Minibinder design against a Neferthenavirus head-to-tail stopper

The target was the head-to-tail stopper protein of an unclassified Neferthenavirus. Its site combined a largely hydrophobic N-terminal helix with neighbouring strands and loops that carry polar and basic groups. All structures and outcomes here are computed predictions, not measurements.

Target sequence: MTMSTQTLREAARLMDANVLLDQIQIMDVGEAITVGHNVTRELTPVGQPVNGLVQSISLEAPNEGRITQAFSIKVSVGTPLEIGQAVRLLNSRTEPALVGKTFLVDTVSLNGAATLRKATSTKVAALDSQGKSVIV

Starting binder, 88 residues: NLYDLFDDFADAFDELFAEFEKKDDGKKFSDKEKKKMIEKFEYLDKLRDNELKKKYKKSDDPEAKILVKGIIELYDFFEKLFDEIFGR

A model of the two together, with the target as the first chain:
């Protein structure tokens, strides 16, 4: 017996309701701009805030055995998210310390994305002299 | 901790869904595929019984209650679906 389209949609709805508990803002990363001695990239919101989940994870560096701080990002399967974009965490039940941070999207998984779209990040946006989030 | 448990369930359910989606058009899972999926679901059974139920189900923390409820709802859905497909 295979899963029907209706069963898959119900599963996706349950994942949205029970897993994607954060509010996030997808951002475009602009072109490099030189301001003084710094090269930065501005962040521009794309669409409205959406449901998502941002979680801290640890990645082992393959050639040194070091553990690198990284982040897992999950959104609904219907939410476009691409490598090179960024995600700002607006609200979180599970990782409130990450609220306000913006994460550069390094990878996006497309395999088996029936109910969720998954991404990873290893870079958090910095603040410029005005307190604005930018990619450096 | 509870956030790690939440992550484990979310990832496992997404992976199980991905496997079910690949089997469109009424094709049956091979014995190999069936065994792998049963083993993964039995791992989730142990996490539910040994961690979720023992450590967190009776927590007074409102955020823990929300996470536990969500995990249980997802688990109950998949348990029924799994039983229908594999006859557990």
């Amino acid at each position: 017996m295979t899963m029907s389209t209706q069963t898959l949609r119900e599963a996706a709805r349950l994942m949205d309701a029970n897993v994607l508990l954060d509010q996030i803002q997808i951002m475009d990363v602009g072109e490099a701009i030189t301001v003084g001695h710094n090269v930065t990239r501005e962040l521009t919101p794309v669409g409205q805030p959406v449901n998502g989940l941002v979680q801290s994870i640890s990645l082992e560096a393959p050639n040194e055995g070091r553990i690198t701080q990284a982040f897992s990002i999950k959104v609904s399967v219907g939410t476009p998210l691409e490598i090179g974009q960024a995600v700002r965490l607006l609200n979180s039940r599970t990782e409130p310390a990450l609220v306000g941070k913006t994460f550069l999207v390094d990878t996006v998984s497309l395999n088996g994305a029936a109910t969720l779209r998954k991404a990873t990040s290893t870079k958090v946006a910095a603040l410029d002299s005005q307190g604005k989030s930018v990619i450096v | 901790n509870l956030y790690d448990l939440f992550d484990d369930f979310a990832d496992a359910f997404d992976e199980l869904f991905a496997e079910f989606e690949k089997k469109d058009d009424g094709k049956k899972f091979s014995d190999k595929e069936k065994k792998k999926m049963i083993e993964k679901f039995e791992y989730l059974d142990k996490l539910r019984d040994n961690e979720l139920k023992k450590k967190y189900k009776k927590s007074d923390d409102p955020e823990a209650k929300i996470l536990v409820k969500g995990i249980i709802e997802l688990y109950d859905f998949f348990e029924k679906l799994f039983d229908e497909i594999f006859g557990r």

The binder began with helices 1 and 3 against the site. Its F6, F13, F17, F20, L74, F77 and L81 covered target residues including M3, A11, L14, M15 and V19, while its D11, D14 and E63 formed salt bridges with target K74, K118 and R93, respectively. Each variant was made from the baseline, the best binder up to that point, and compared with it.

Variant 1. Swapping F to L at position 20 and G to A at position 26 underperformed in silico. In helix 1, F20 had rested on target M3, while loop residue G26 grazed target T2. The variant could not be placed reliably on the target. Leucine may have covered less of the methionine, or alanine may have restricted the loop.

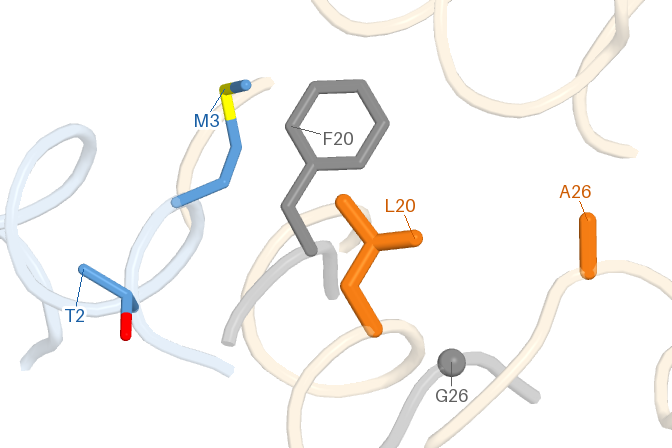
F to L at position 20 and G to A at position 26 beside target T2 and M3, with old side chains gray, new ones orange and target residues blue. Throughout, dashed lines are the polar contacts of just the one model drawn; the text goes by what most predictions agree on, which may be fewer bonds.

Variant 2. E to D at position 73, with L to F at position 81, underperformed the baseline in silico. From helix 3, E73 had hydrogen-bonded to target N18, and L81 had fitted against target M3 and T7. No dependable pose emerged, but aspartate may have been too short for the bond, or phenylalanine too bulky for the space.

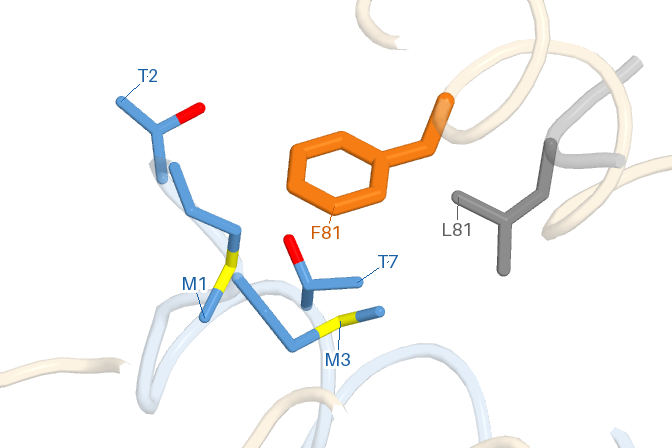
L to F at position 81, with target M1, T2, M3 and T7.

Variant 3. The pair K to L at position 27 and F to M at position 77 underperformed in silico. Loop residue K27 had only brushed target T2, whereas F77 in helix 3 lay across target E10, A11 and L14. Losing that broad ring is a plausible cause, although the variant's placement was uncertain and neither swap was tested alone.

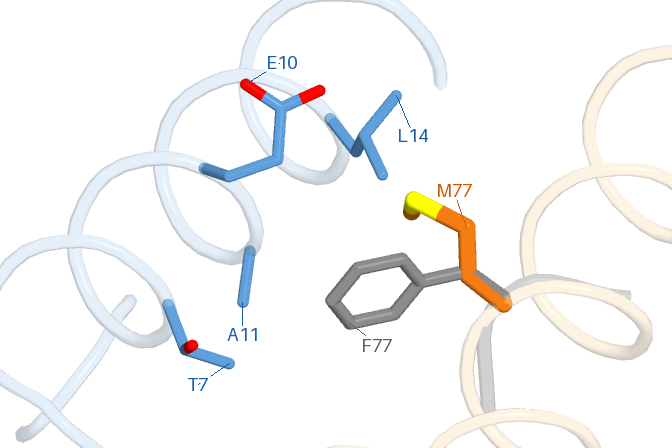
F to M at position 77, overlaid on the earlier pose, with target T7, E10, A11 and L14.

Variant 4. With A to N at position 18 and E to K at position 63, the binder underperformed in silico. A18 in helix 1 had scarcely reached target G112, but E63 in helix 3 had formed a salt bridge with target R93. The new contacts were unresolved. Lysine may have repelled the arginine, and asparagine generally suits a helix less well than alanine.

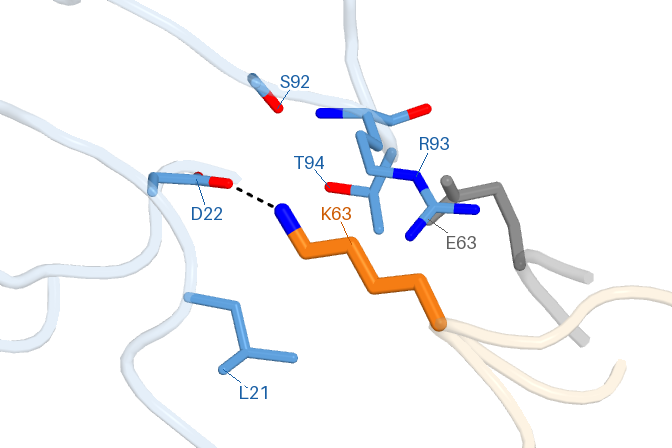
E to K at position 63, with target L21, D22, S92, R93 and T94.

Variant 5. Changing A to L at position 18 and E to Y at position 21 underperformed in silico. Both helix 1 residues had skimmed the target loop spanning G112 to A114, and E21 also lay near target L8. Larger side chains may have crowded this edge, but the predicted complex was too uncertain to show it.

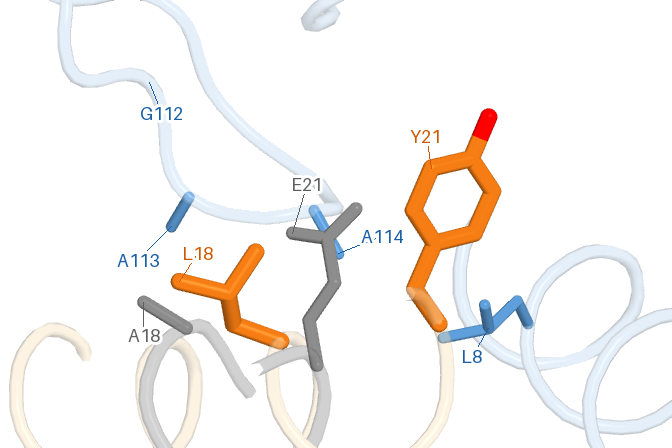
E to Y at position 21 and A to L at position 18, with target L8, G112, A113 and A114.

Variant 6. F to Y at position 17 and L to V at position 74 together underperformed in silico. F17 in helix 1 had contacted target M3, A11 and T115, and L74 in helix 3 had covered target L14, M15 and N18. No trustworthy pose was obtained. Burying tyrosine's hydroxyl could have been costly, as could shortening a central hydrophobic side chain.

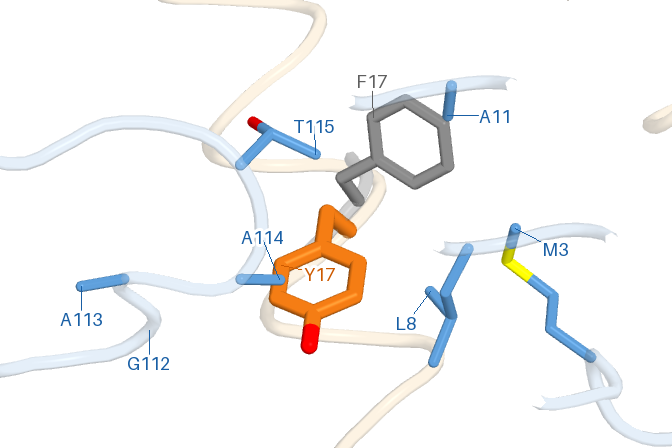
F to Y at position 17, overlaid on the earlier pose, with target residues including M3, L8, A11 and T115.

Variant 7. A binder carrying Y to F at position 3 and F to Y at position 6 underperformed in silico. Early in helix 1, Y3 had leaned on target T94, and F6 on target V19 and L53. The swaps removed a hydroxyl near a polar residue and added one beside a nonpolar patch. Either could have hurt, and the variant's binding mode remained unclear.

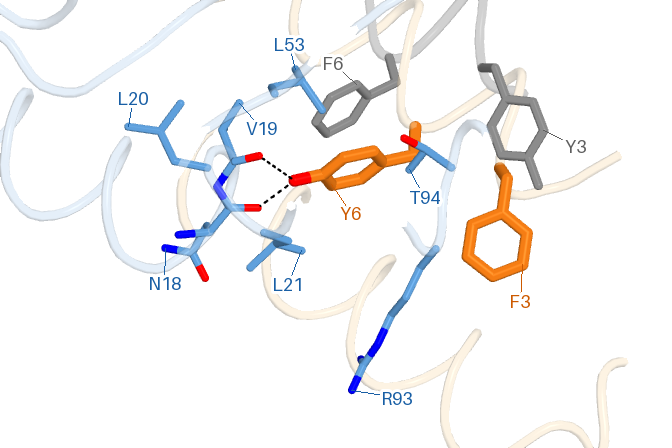
F to Y at position 6 and Y to F at position 3, with target residues including V19, L53 and T94.

Variant 8. Combining A to P at position 18 with G to K at position 70 underperformed in silico. Binder A18 and G70 had made only glancing contact with target G112 and N18, respectively. The variant had no reliable placement. Proline probably disturbed helix 1, since it cannot donate a backbone hydrogen bond, and a long, charged lysine on helix 3 may have fitted poorly.

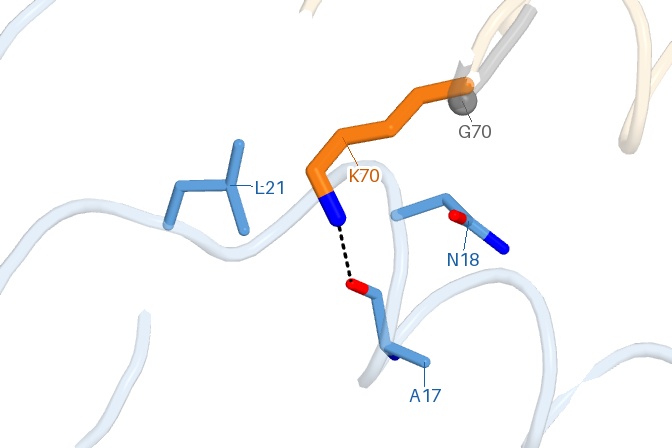
G to K at position 70, with target A17, N18 and L21.

Variant 9. The swaps D to E at position 14 and F to M at position 17 underperformed in silico. In helix 1, D14 had hydrogen-bonded to target T115 and paired with target K118, while F17 met target M3, A11 and T115. New contacts could not be assigned. Glutamate kept the charge but may have overshot its partners, and methionine lacked the ring's flat surface.

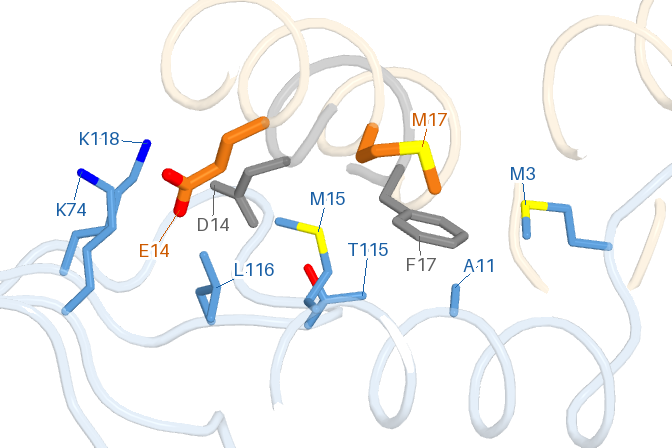
D to E at position 14 and F to M at position 17, overlaid on the earlier pose, with target residues including M3, A11, T115 and K118.

Variant 10. D to V at position 24, together with G to N at position 70, outperformed the baseline in silico by a wide margin. D24 in helix 1 had hardly met target T2, whereas valine nestled against the nonpolar target M3 and L8. On helix 3, asparagine turned glycine's marginal contact with target N18 into packing and a hydrogen bond to its backbone. Elsewhere, binder D7 gained a hydrogen bond to target S72, while binder D14 lost its salt bridge to target K118. Either swap, or both, could explain the gain. This variant became the baseline.

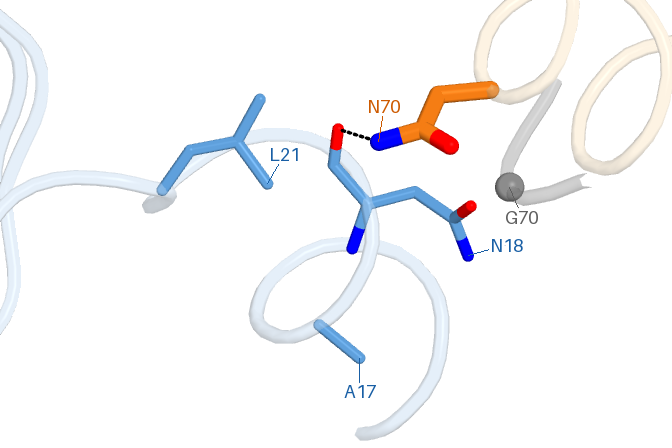
G to N at position 70, with target A17, N18 and L21.

Variant 11. Swapping E to V at position 21 and G to A at position 26 underperformed heavily in silico. Valine on helix 1 touched target L8, as glutamate had, and the binder loop lost only a faint contact with target T2. Farther away, binder Y3 lost its hydrogen bond to the backbone of target T94. The local contacts did not explain so large a drop.

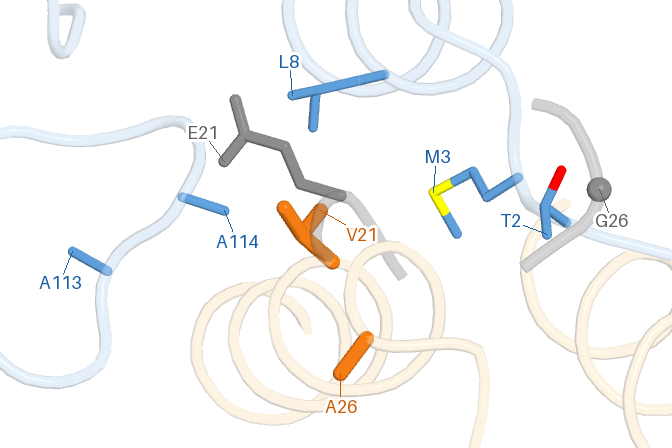
E to V at position 21 and G to A at position 26, with target T2, M3, L8, A113 and A114.

Variant 12. With F to H at position 6 and L to R at position 74, the binder greatly underperformed in silico. F6 had covered target V19 and L53, and L74 had sat among target L14, M15 and N18. No credible pose remained. Putting polar or charged groups into hydrophobic contacts on both helices probably undermined the interface.

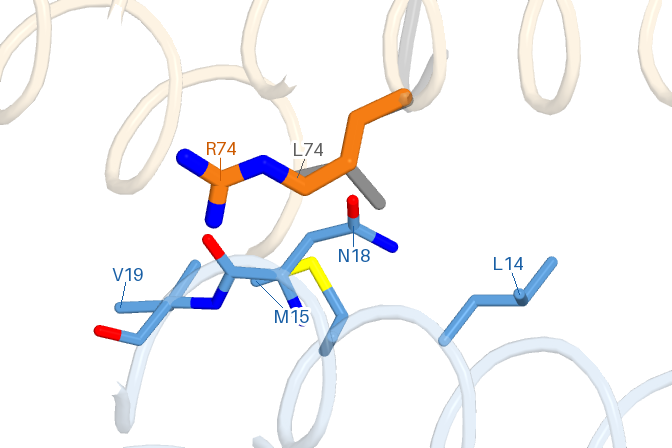
L to R at position 74, overlaid on the earlier pose, with target L14, M15, N18 and V19.

Variant 13. F to Y at position 77, paired with E to A at position 84, underperformed in silico. On helix 3, tyrosine kept the ring's contacts with target A11 and L14 but lost E10, while alanine still touched target M1. Binder D14 also drew away from target M15. The hydroxyl may have shifted the ring, though removing the glutamate could also have mattered.

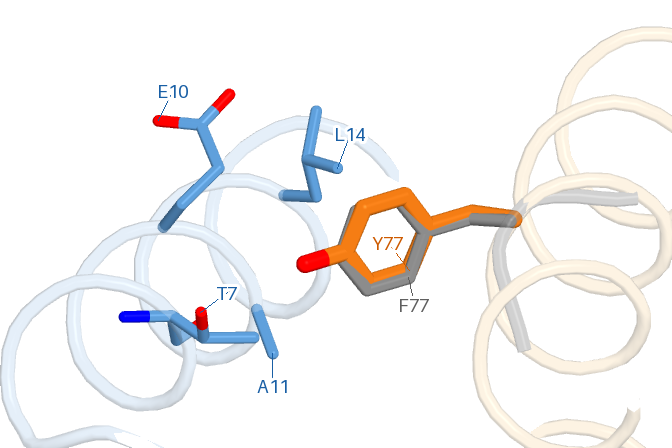
F to Y at position 77, with target T7, E10, A11 and L14.

Variant 14. The combination of K to Y at position 23 and E to S at position 63 outperformed the baseline in silico. Tyrosine on helix 1 settled against target M3, which lysine had only grazed. E63 had by then been lying against target T94 and P96; serine kept the T94 contact and hydrogen-bonded to its backbone. Binder D7 also gained a salt bridge with target K118, and binder F78 reached target A11. Better cover for the methionine and a short polar group at the loop may both have helped. Both swaps were carried forward.

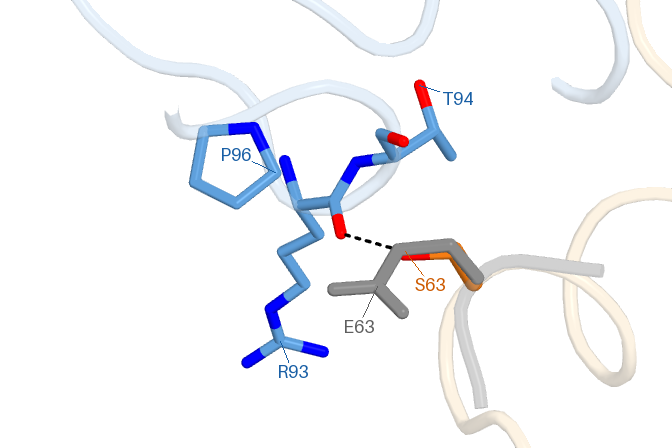
E to S at position 63, with target R93, T94 and P96.

Variant 15. Changing D to V at position 14 and L to V at position 74 underperformed the new baseline in silico. D14 had hydrogen-bonded to the backbone of target A114, T115 and L116 and to the T115 side chain. Valine touched T115 and L116 but made none of those bonds. Because V74 kept leucine's target partners, position 14 seemed the likelier cause.

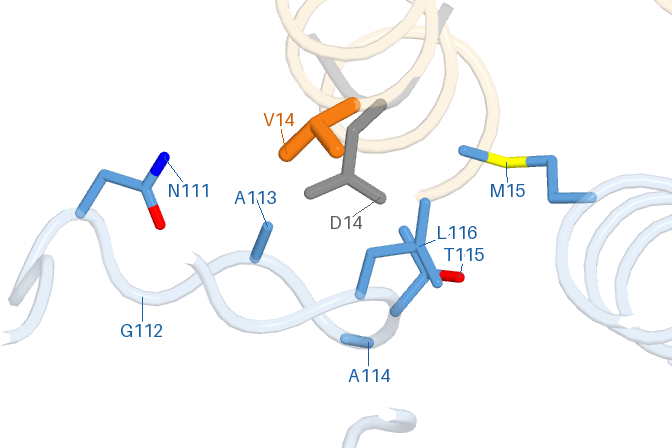
D to V at position 14, with target M15 and N111 through L116.

Variant 16. D to T at position 14 and E to I at position 84 together underperformed in silico. Despite its hydroxyl, threonine merely rested on target T115, without aspartate's hydrogen bonds. On helix 3, isoleucine contacted target M1, T2 and M3 but gave up glutamate's bond to the M3 backbone. Packing apparently did not make up for the lost polar interactions.

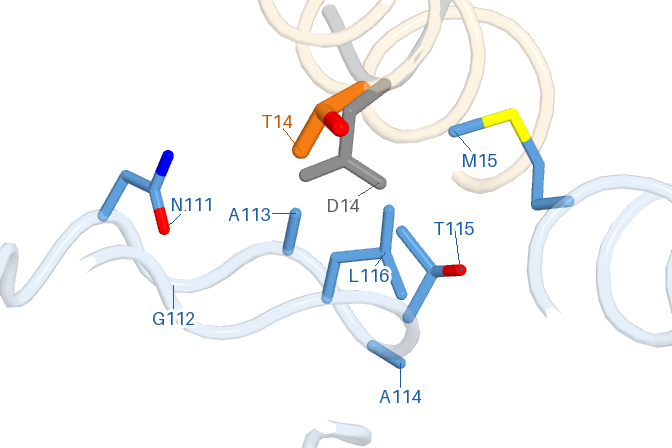
D to T at position 14, with target M15 and N111 through L116.

Variant 17. A binder with F to L at position 13 and L to V at position 74 underperformed in silico. L13 on helix 1 still met target M15, but V74 no longer reached target L14, and binder D11 lost its salt bridge to target K74. Shrinking both side chains around M15 may have loosened the fit. Valine had reached L14 in variant 15, so that loss appeared to depend on context.

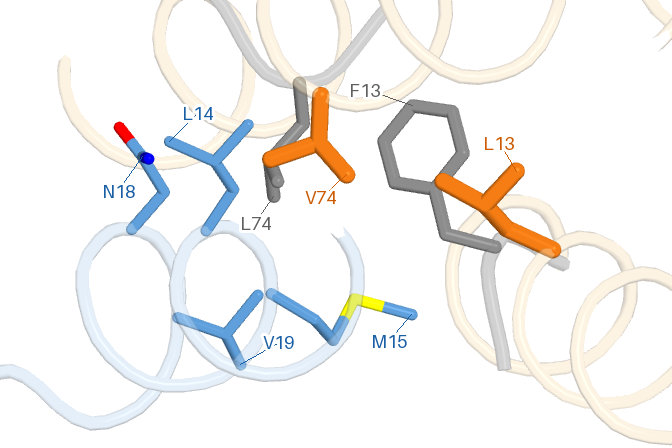
L to V at position 74 and F to L at position 13, with target L14, M15, N18 and V19.

The best design was variant 14, which far outperformed the starting binder in silico and had a confidently predicted interface. It carried K to Y at position 23, D to V at position 24, E to S at position 63 and G to N at position 70.

Final sequence: NLYDLFDDFADAFDELFAEFEKYVDGKKFSDKEKKKMIEKFEYLDKLRDNELKKKYKKSDDPSAKILVKNIIELYDFFEKLFDEIFGR

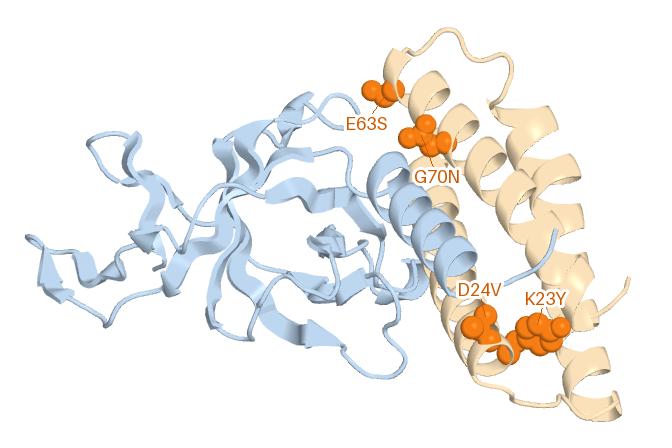
The final complex, with the target pale blue, the binder pale orange and side chains that differ from the start as orange spheres.

Because swaps came in pairs, preferences at single positions are inferences. The predictions favored a broad hydrophobic face along the target's N-terminal helix: binder F6 on target V19 and L53, F13 and L74 around target M15, and F17 and F77 around target A11. Binder F20, Y23, V24 and L81 extended that face around target M3.

Around this core, the predictions favored polar side chains able to reach the target's backbone: binder D14 at target A114 to L116, S63 at T94, N70 at N18 and E84 at M3. Acidic binder D7 and D11 complemented target K74 and K118. The changes to avoid, on this computed evidence, were shrinking the core side chains, adding hydroxyls or charge to them, replacing binder D14 even with glutamate or threonine, and possibly giving up the binder's loop glycine at position 26.